Researcher: The target is an SCP2 domain-containing protein from Bacillaceae.

Target sequence: MDLDFFAEKMNNAHFIQPLLPNENLRIEFFVKNINKKSTLVLQKGNCHISSDDEFFHVQIIGEEKHFQDCFHSPIRLLQLVKLGAMEAKGSFRNILRIESLIQLCK

Starting minibinder sequence: MKSVMEKILEEAVKIAKANFVNFLTEERLKGLRKVIEVLFGANPTEEQAKIIVDWFNEAVKRKPKQLKDILDDFVELHKLDEDAKN

A model of the two together, with the target as the first chain:
């Protein structure tokens, strides 16, 4: 899982821009098998990895292999959640926005 | 007199037809309306309409399968919002 690459792709992809929020949307990715947390901030023209992890609007939890599936295979985030392979915590609106962004960047 | 939202949805239908896309059903138009409402609100401006139409055109051409799935997800969101009113 390369969140820096994902953030860069969203910042540079013209047709993704309407889906990006005007205000910061903070997503924590918790890779539980290696105990690693990363926070992605989504904002028009300024998607980046946060230097602080103070809070998040959405938390996505899973093992490294399922994050690889989520970002690099045809499998959708909500399919992985439905199967019990991953967890997503946050508003359904925000989770749908994040899934849509991941899918359109594949 | 047509609202800006209705103009957007009419343009989306024209774009789908021009690209030989058959998945933009009436139900998926409700999904597209919900996508627009979440991103821009129920009353998008004319400037926002151009951005949305350009986005839809690119999405239809580049990622039609993903677009179909996104619209189906937002149909579900629409249903949940309607149930919450009751």
């Amino acid at each position: 899982m390369d969140l820096d690459f994902f953030a860069e792709k969203m910042n540079n992809a013209h047709f993704i821009q309407p889906l990006l929020p005007n205000e910061n949307l903070r997503i924590e990715f918790f890779v539980k098998n290696i105990n690693k947390k990363s926070t992605l901030v989504l904002q028009k023209g300024n998607c980046h990895i946060s230097s602080d992890d103070e809070f998040f609007h959405v938390q996505i939890i899973g093992e490294e292999k399922h994050f690889q599936d989520c970002f690099h295979s045809p499998i959708r985030l909500l399919q992985l959640v439905k199967l019990g392979a991953m967890e997503a915590k946050g508003s359904f609106r925000n989770i749908l926005r994040i899934e849509s962004l991941i899918q359109l960047c594949k | 007199m047509k609202s800006v939202m209705e103009k957007i949805l009419e343009e989306a239908v024209k774009i789908a037809k021009a690209n030989f896309v058959n998945f933009l059903t009436e139900e998926r138009l409700k999904g597209l309306r919900k996508v627009i409402e979440v991103l821009f609100g129920a009353n998008p401006t004319e400037e926002q309409a151009k951005i949305i139409v350009d986005w839809f055109n690119e999405a239809v051409k580049r990622k039609p399968k993903q677009l179909k799935d996104i619209l189906d997800d937002f149909v579900e969101l629409h249903k949940l919002d309607e149930d919450a009113k009751n």

All structures and binding changes here are computed predictions, not laboratory measurements.

Would I70L leave the binder holding the target any differently from the starting sequence?

Modeller: Yes, far more weakly, by prediction. Ile70, in the binder's fourth helix, rests against the target's Ser100 and Leu104. Leucine is just as large and hydrophobic but branches farther from the backbone, and the variant has no reliable placement on the target. That suggests shape matters here.

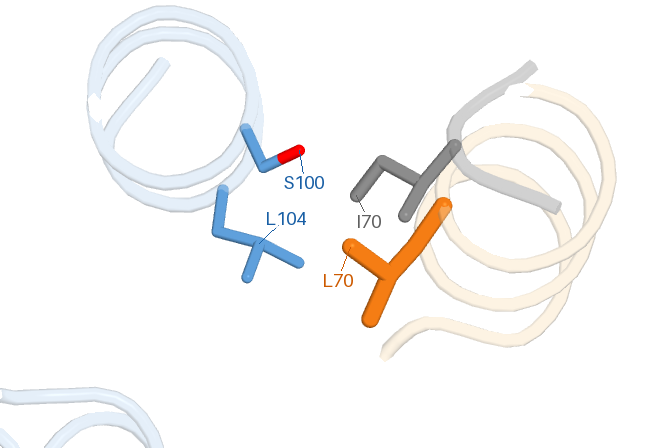
I70L beside target Ser100 and Leu104, with the old side chain gray, the new one orange and target residues blue. Throughout, dashed lines are the polar contacts of just the one model drawn; the text counts only contacts that most of the models share.

Researcher: Does I70S sacrifice binding strength?

Modeller: Yes, a great deal of predicted strength is lost. Serine is small and polar, so it probably cannot cover target Ser100 and Leu104 as isoleucine does. The modelled complex is too uncertain to show new contacts.

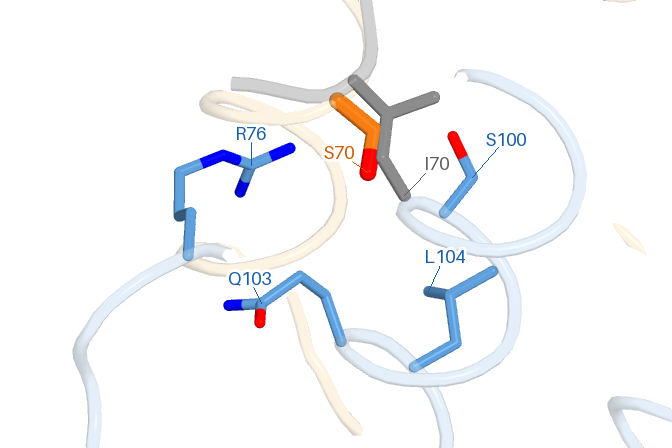
I70S with target Arg76, Ser100, Gln103 and Leu104.

Researcher: Does W55F make the binder stick better?

Modeller: Yes, it improves predicted binding, and this variant becomes the parent sequence. Trp55, in the binder's third helix, touches target Phe15, Pro18 and Leu19. Phenylalanine keeps Phe15 and Leu19 but trades Pro18 for Leu104. The smaller, wholly nonpolar ring may sit more snugly among these hydrophobic side chains.

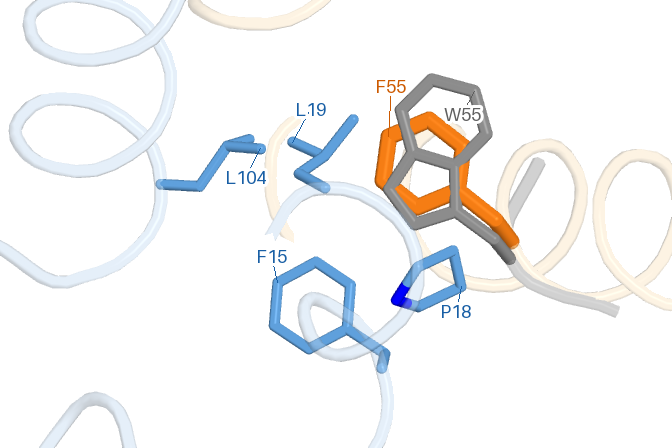
W55F with target Phe15, Pro18, Leu19 and Leu104.

Researcher: Does the D73N variant bind less well than the parent sequence?

Modeller: Yes, it is expected to bind far less well. Asp73, in the binder's fourth helix, forms a salt bridge with target Arg76 and touches Leu96, although it lies near the target's negative Glu99. Neutral asparagine hydrogen-bonds to Glu99 but loses both other contacts. The salt bridge seems worth more than relief from that repulsion.

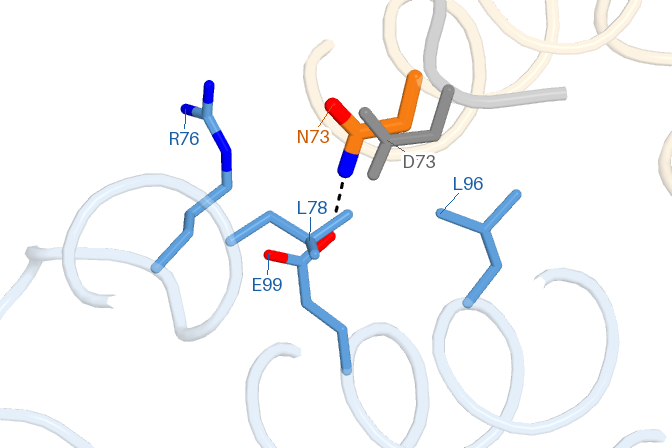
D73N with target Arg76, Leu78, Leu96 and Glu99.

Researcher: Is the I70N variant an improvement over the parent sequence?

Modeller: No, it is a large predicted step backward. Where isoleucine meets target Ser100 and Leu104, asparagine yields no dependable bound arrangement. A polar amide is probably a poor partner for the leucine's hydrocarbon surface.

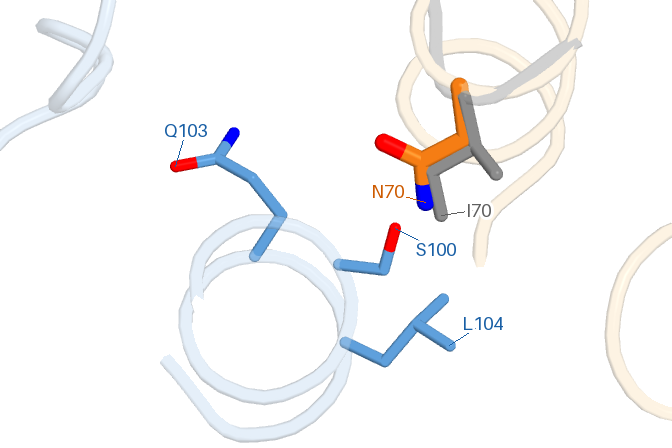
I70N laid onto the parent's pose, with target Ser100, Gln103 and Leu104.

Researcher: Would D81E change how strongly the binder holds the target?

Modeller: Yes, it is predicted to bind more strongly, so D81E joins W55F in the parent sequence. Both aspartate and glutamate, late in the binder's fourth helix, form a salt bridge with target Arg93. The extra methylene may let the charges meet more comfortably, though the contacts alone do not explain the gain.

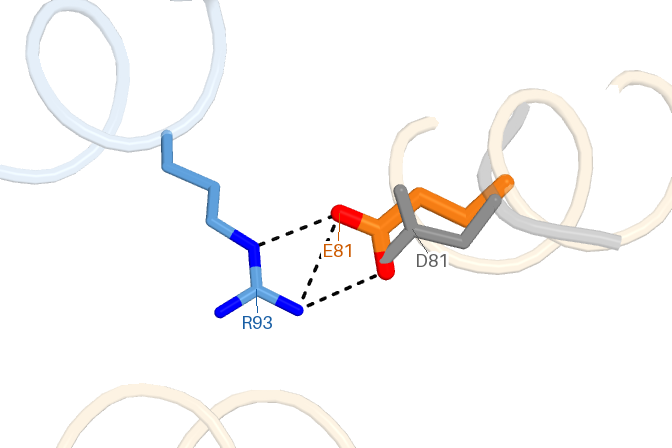
D81E with target Arg93.

Researcher: With Glu81 in the binder, does D73N sacrifice binding strength?

Modeller: Yes, predicted strength falls, though less steeply than before. The binder's Asn73 keeps its contact with target Leu96 and hydrogen-bonds to Glu99, but gives up the salt bridge to Arg76. Binder Asp69 pairs with that arginine instead, apparently without making up the difference.

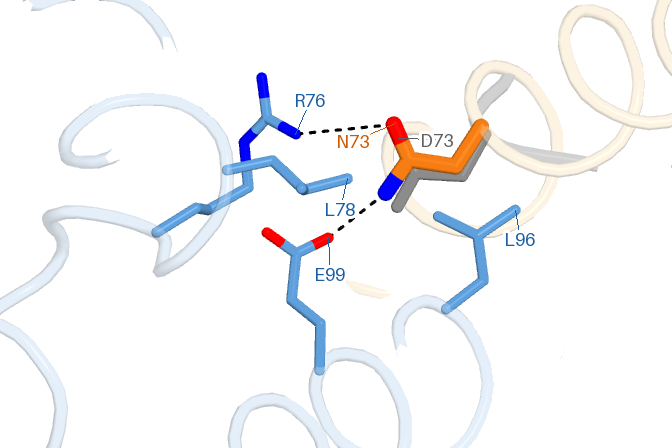
D73N with target Arg76, Leu78, Leu96 and Glu99.

Researcher: Does I70N make this parent sequence stick better?

Modeller: No, it makes computed binding much worse. Again no trustworthy complex emerges, so the longer acid at binder position 81 does not seem to offset a polar residue facing target Leu104.

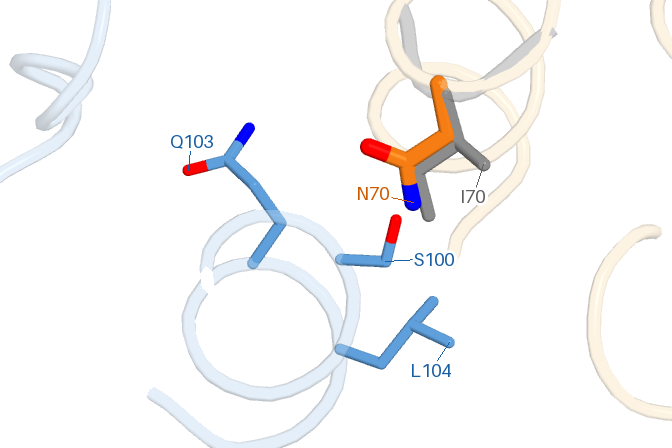
I70N laid onto the parent's pose, with target Ser100, Gln103 and Leu104.

Researcher: Does I70L, on this background, bind less well than the parent sequence?

Modeller: Yes, less well in the prediction. This time the binder does settle on the target, and its Leu70 touches target Ser100 but not Leu104. Isoleucine reaches both, which supports the idea that its branching fits this spot.

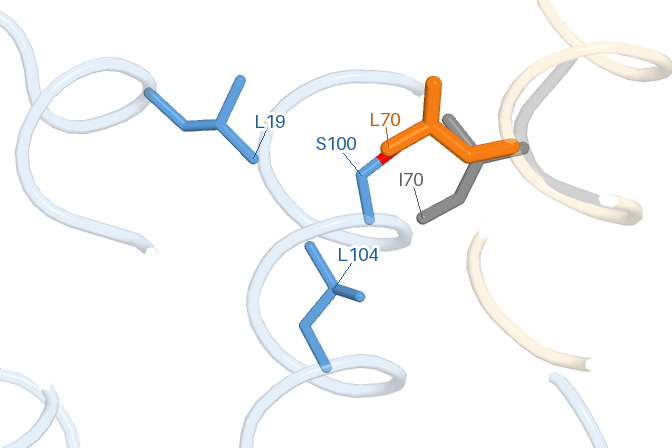
I70L with target Leu19, Ser100 and Leu104.

Researcher: Is E81Y an improvement?

Modeller: No, modelled binding takes a big step backward. Tyrosine lies against target Phe92 in place of the salt bridge to Arg93. Among other shifts, binder Leu77 loses target Arg93 and binder Asp73 loses target Leu96. An aromatic contact appears to be a poor exchange for the charge pair.

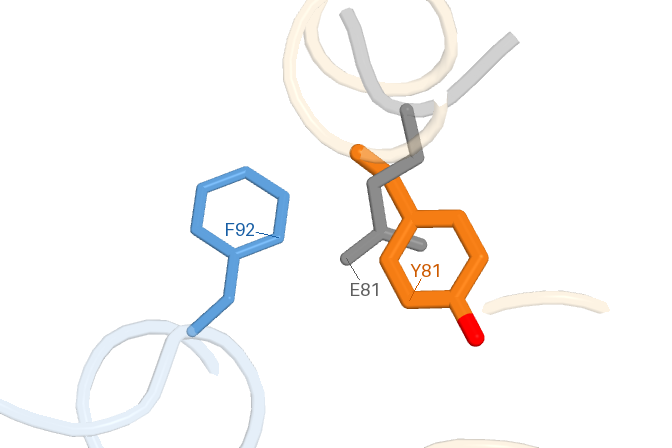
E81Y with target Phe92, the old binder laid onto the new pose.

Researcher: Would K63T leave binding any different?

Modeller: Yes, it is predicted to be much weaker. Lys63, in a binder loop, lies against target Leu104 and hydrogen-bonds to the backbone of Lys106. Threonine only grazes Leu104 and loses the hydrogen bond, probably for lack of reach. Contacts gained elsewhere, including a salt bridge from binder Asp69 to target Arg76, do not compensate.

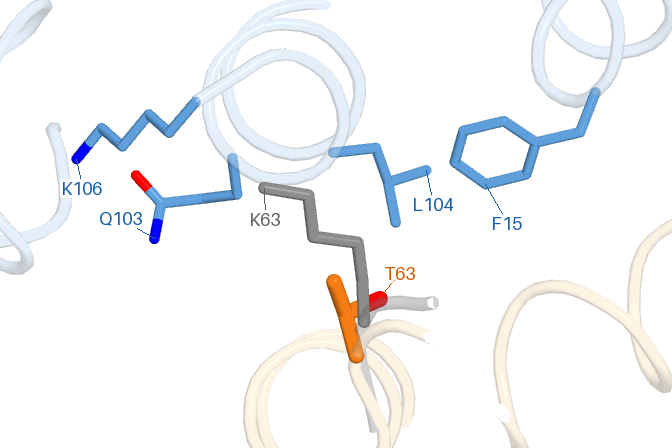
K63T with target Phe15, Gln103, Leu104 and Lys106.

Researcher: Does R62F sacrifice binding strength?

Modeller: Yes, the computed loss is large. Arg62, in the binder's third helix, rests on target Phe15, whereas phenylalanine makes no lasting contact with the target. Two aromatic rings might seem natural partners, but arginine's long, flexible chain may be what spans this gap.

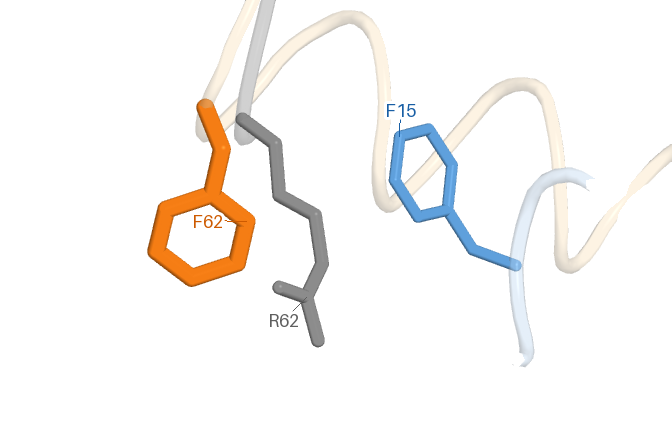
R62F with target Phe15.

Researcher: Does E58P help the binder stick?

Modeller: No, predicted binding is far worse. Binder Glu58 also leans on target Phe15, and proline finds no steady partner. Lacking a backbone amide hydrogen, proline may also distort the third helix, so the lost contact need not be the whole cause.

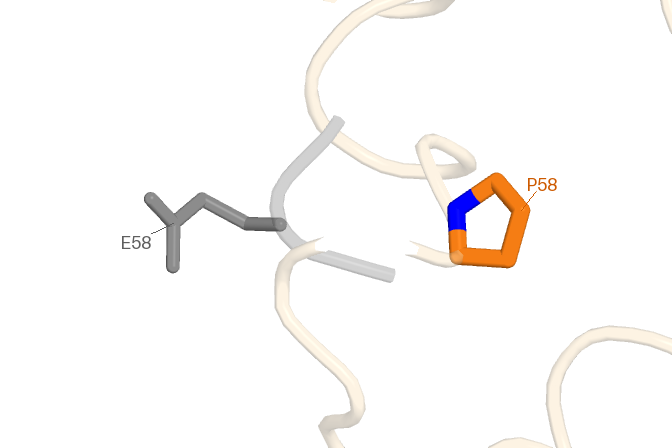
E58P, with the old binder laid onto the new pose.

Researcher: Does the D73W variant bind less well than the parent sequence?

Modeller: Yes, far less well, by prediction, and its position on the target is uncertain. Tryptophan cannot reproduce aspartate's salt bridge with target Arg76, and its bulk may be hard to accommodate beside Leu96.

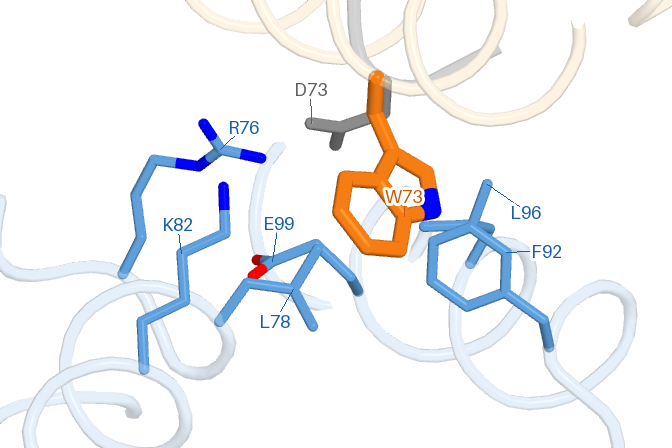
D73W laid onto the parent's pose, with target Arg76, Leu78, Lys82, Phe92, Leu96 and Glu99.

Researcher: Is L77V an improvement over the parent sequence?

Modeller: No, it is a major setback for predicted binding. Leu77, in the binder's fourth helix, contacts target Phe92, Arg93 and Leu96. The shorter valine keeps Phe92 and Leu96 but misses Arg93, and binder Glu81 loses its salt bridge to that arginine. Leucine may help hold the arginine in place.

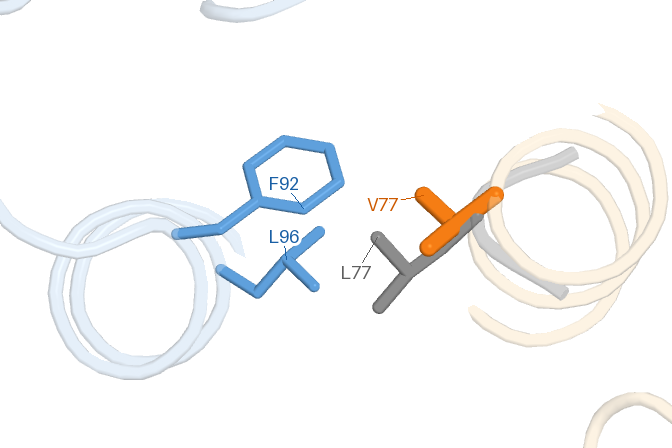
L77V with target Phe92 and Leu96, the old binder laid onto the new pose.

Researcher: Would I70V make any difference to binding?

Modeller: Yes, it is expected to be far weaker. Valine retains isoleucine's branching and still touches target Ser100 and Leu104, so the contacts do not explain the drop. Being a carbon shorter, it may fill the space less completely.

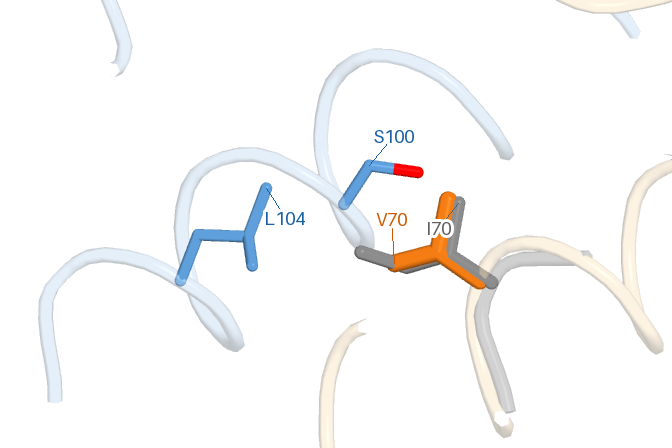
I70V with target Ser100 and Leu104.

Researcher: Does D73V give up binding strength?

Modeller: Yes, predicted strength drops sharply. Valine touches target Arg76 but cannot pair with its charge, and no longer meets Leu96. Farther along the helix, binder Leu77 loses target Arg93 and binder Leu80 loses target Phe92. As with the other replacements here, the missing negative charge is a likely cause.

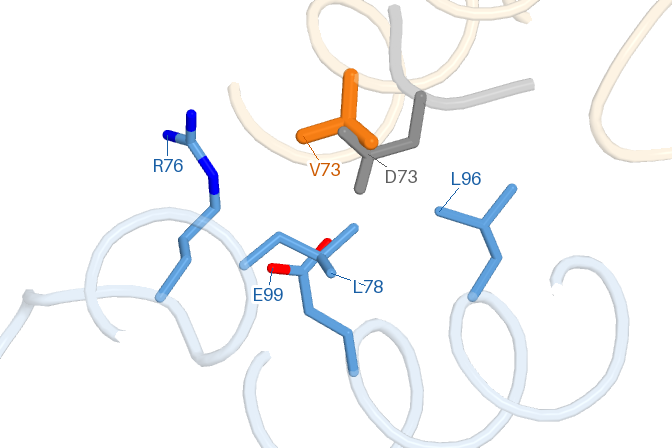
D73V with target Arg76, Leu78, Leu96 and Glu99.

Researcher: Does L39F make the binder stick better?

Modeller: Yes, modelled binding improves, and L39F is carried into the parent sequence. In the preceding parent, Leu39 of the binder's second helix touches only target Leu19, while phenylalanine reaches Arg97 too. Its neighbours also engage: binder Val38 meets target Arg97, and binder Phe40 meets target Pro18 and Leu19. The broad ring suits both leucine and arginine, and may seat this stretch of helix more firmly.

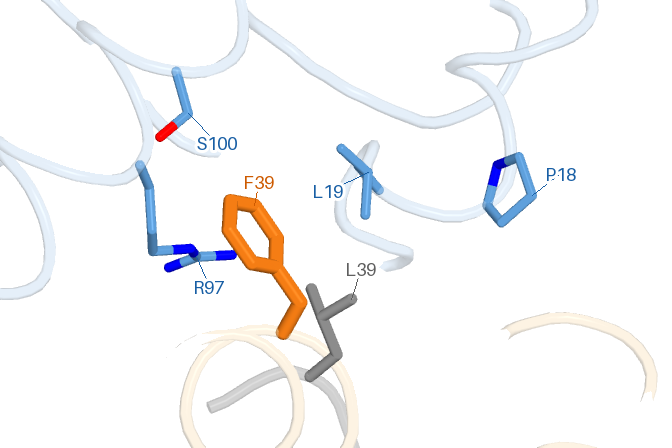
L39F with target Pro18, Leu19, Arg97 and Ser100.

Researcher: Does L77V, made in this parent sequence, bind less well?

Modeller: Yes, much less well in the prediction. Valine again keeps target Phe92 and Leu96 while losing Arg93. This time binder Glu76 also loses its salt bridge to target Lys82 and its contact with Phe92. The knock-on effects differ between the two L77V variants, so the shortened reach to target Arg93 is the likelier shared cause.

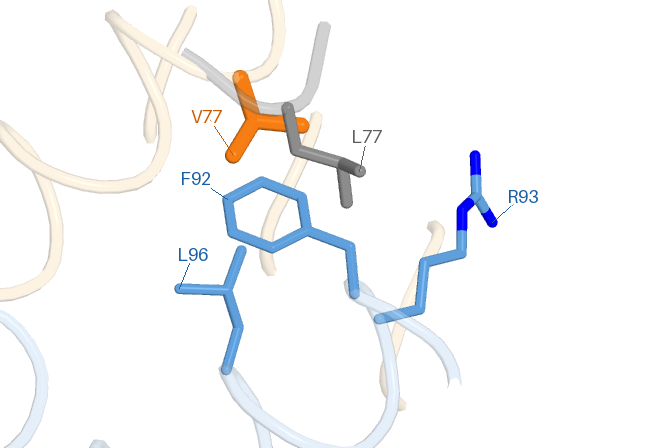
L77V with target Phe92, Arg93 and Leu96.

Researcher: Which sequence comes out best overall?

Modeller: The W55F/D81E/L39F variant, which is predicted to bind far better than the starting sequence and has a confidently modelled interface.

Final sequence: MKSVMEKILEEAVKIAKANFVNFLTEERLKGLRKVIEVFFGANPTEEQAKIIVDFFNEAVKRKPKQLKDILDDFVELHKLEEDAKN

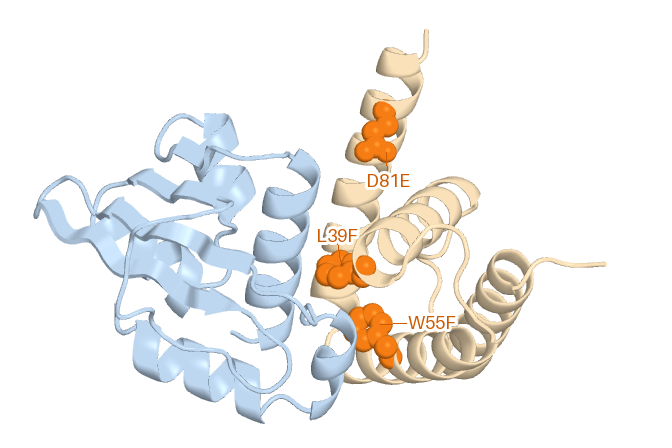
The whole final complex, with the target pale blue, the binder pale orange and the W55F/D81E/L39F side chains as orange spheres.

Researcher: What does this target want from a binder?

Modeller: The predictions favor closely fitted hydrophobic side chains. On the binder, that means isoleucine at 70 against target Ser100 and Leu104, and leucine at 77 against target Phe92, Arg93 and Leu96. Phenylalanine is preferred to tryptophan at 55, facing target Phe15, Leu19 and Leu104, and to leucine at 39, facing target Leu19 and Arg97.

They also favor acids opposite two target arginines: aspartate at binder position 73 for Arg76, and glutamate at 81 for Arg93. The binder's long Glu58 and Arg62 are worth keeping against target Phe15, as is its Lys63, which reaches target Leu104 and the Lys106 backbone.

The predictions argue against removing the charge at binder positions 73 or 81, shortening 63 or 77, and placing proline at 58 or phenylalanine at 62. At 70, they disfavor polar residues and even isoleucine's close relatives, leucine and valine.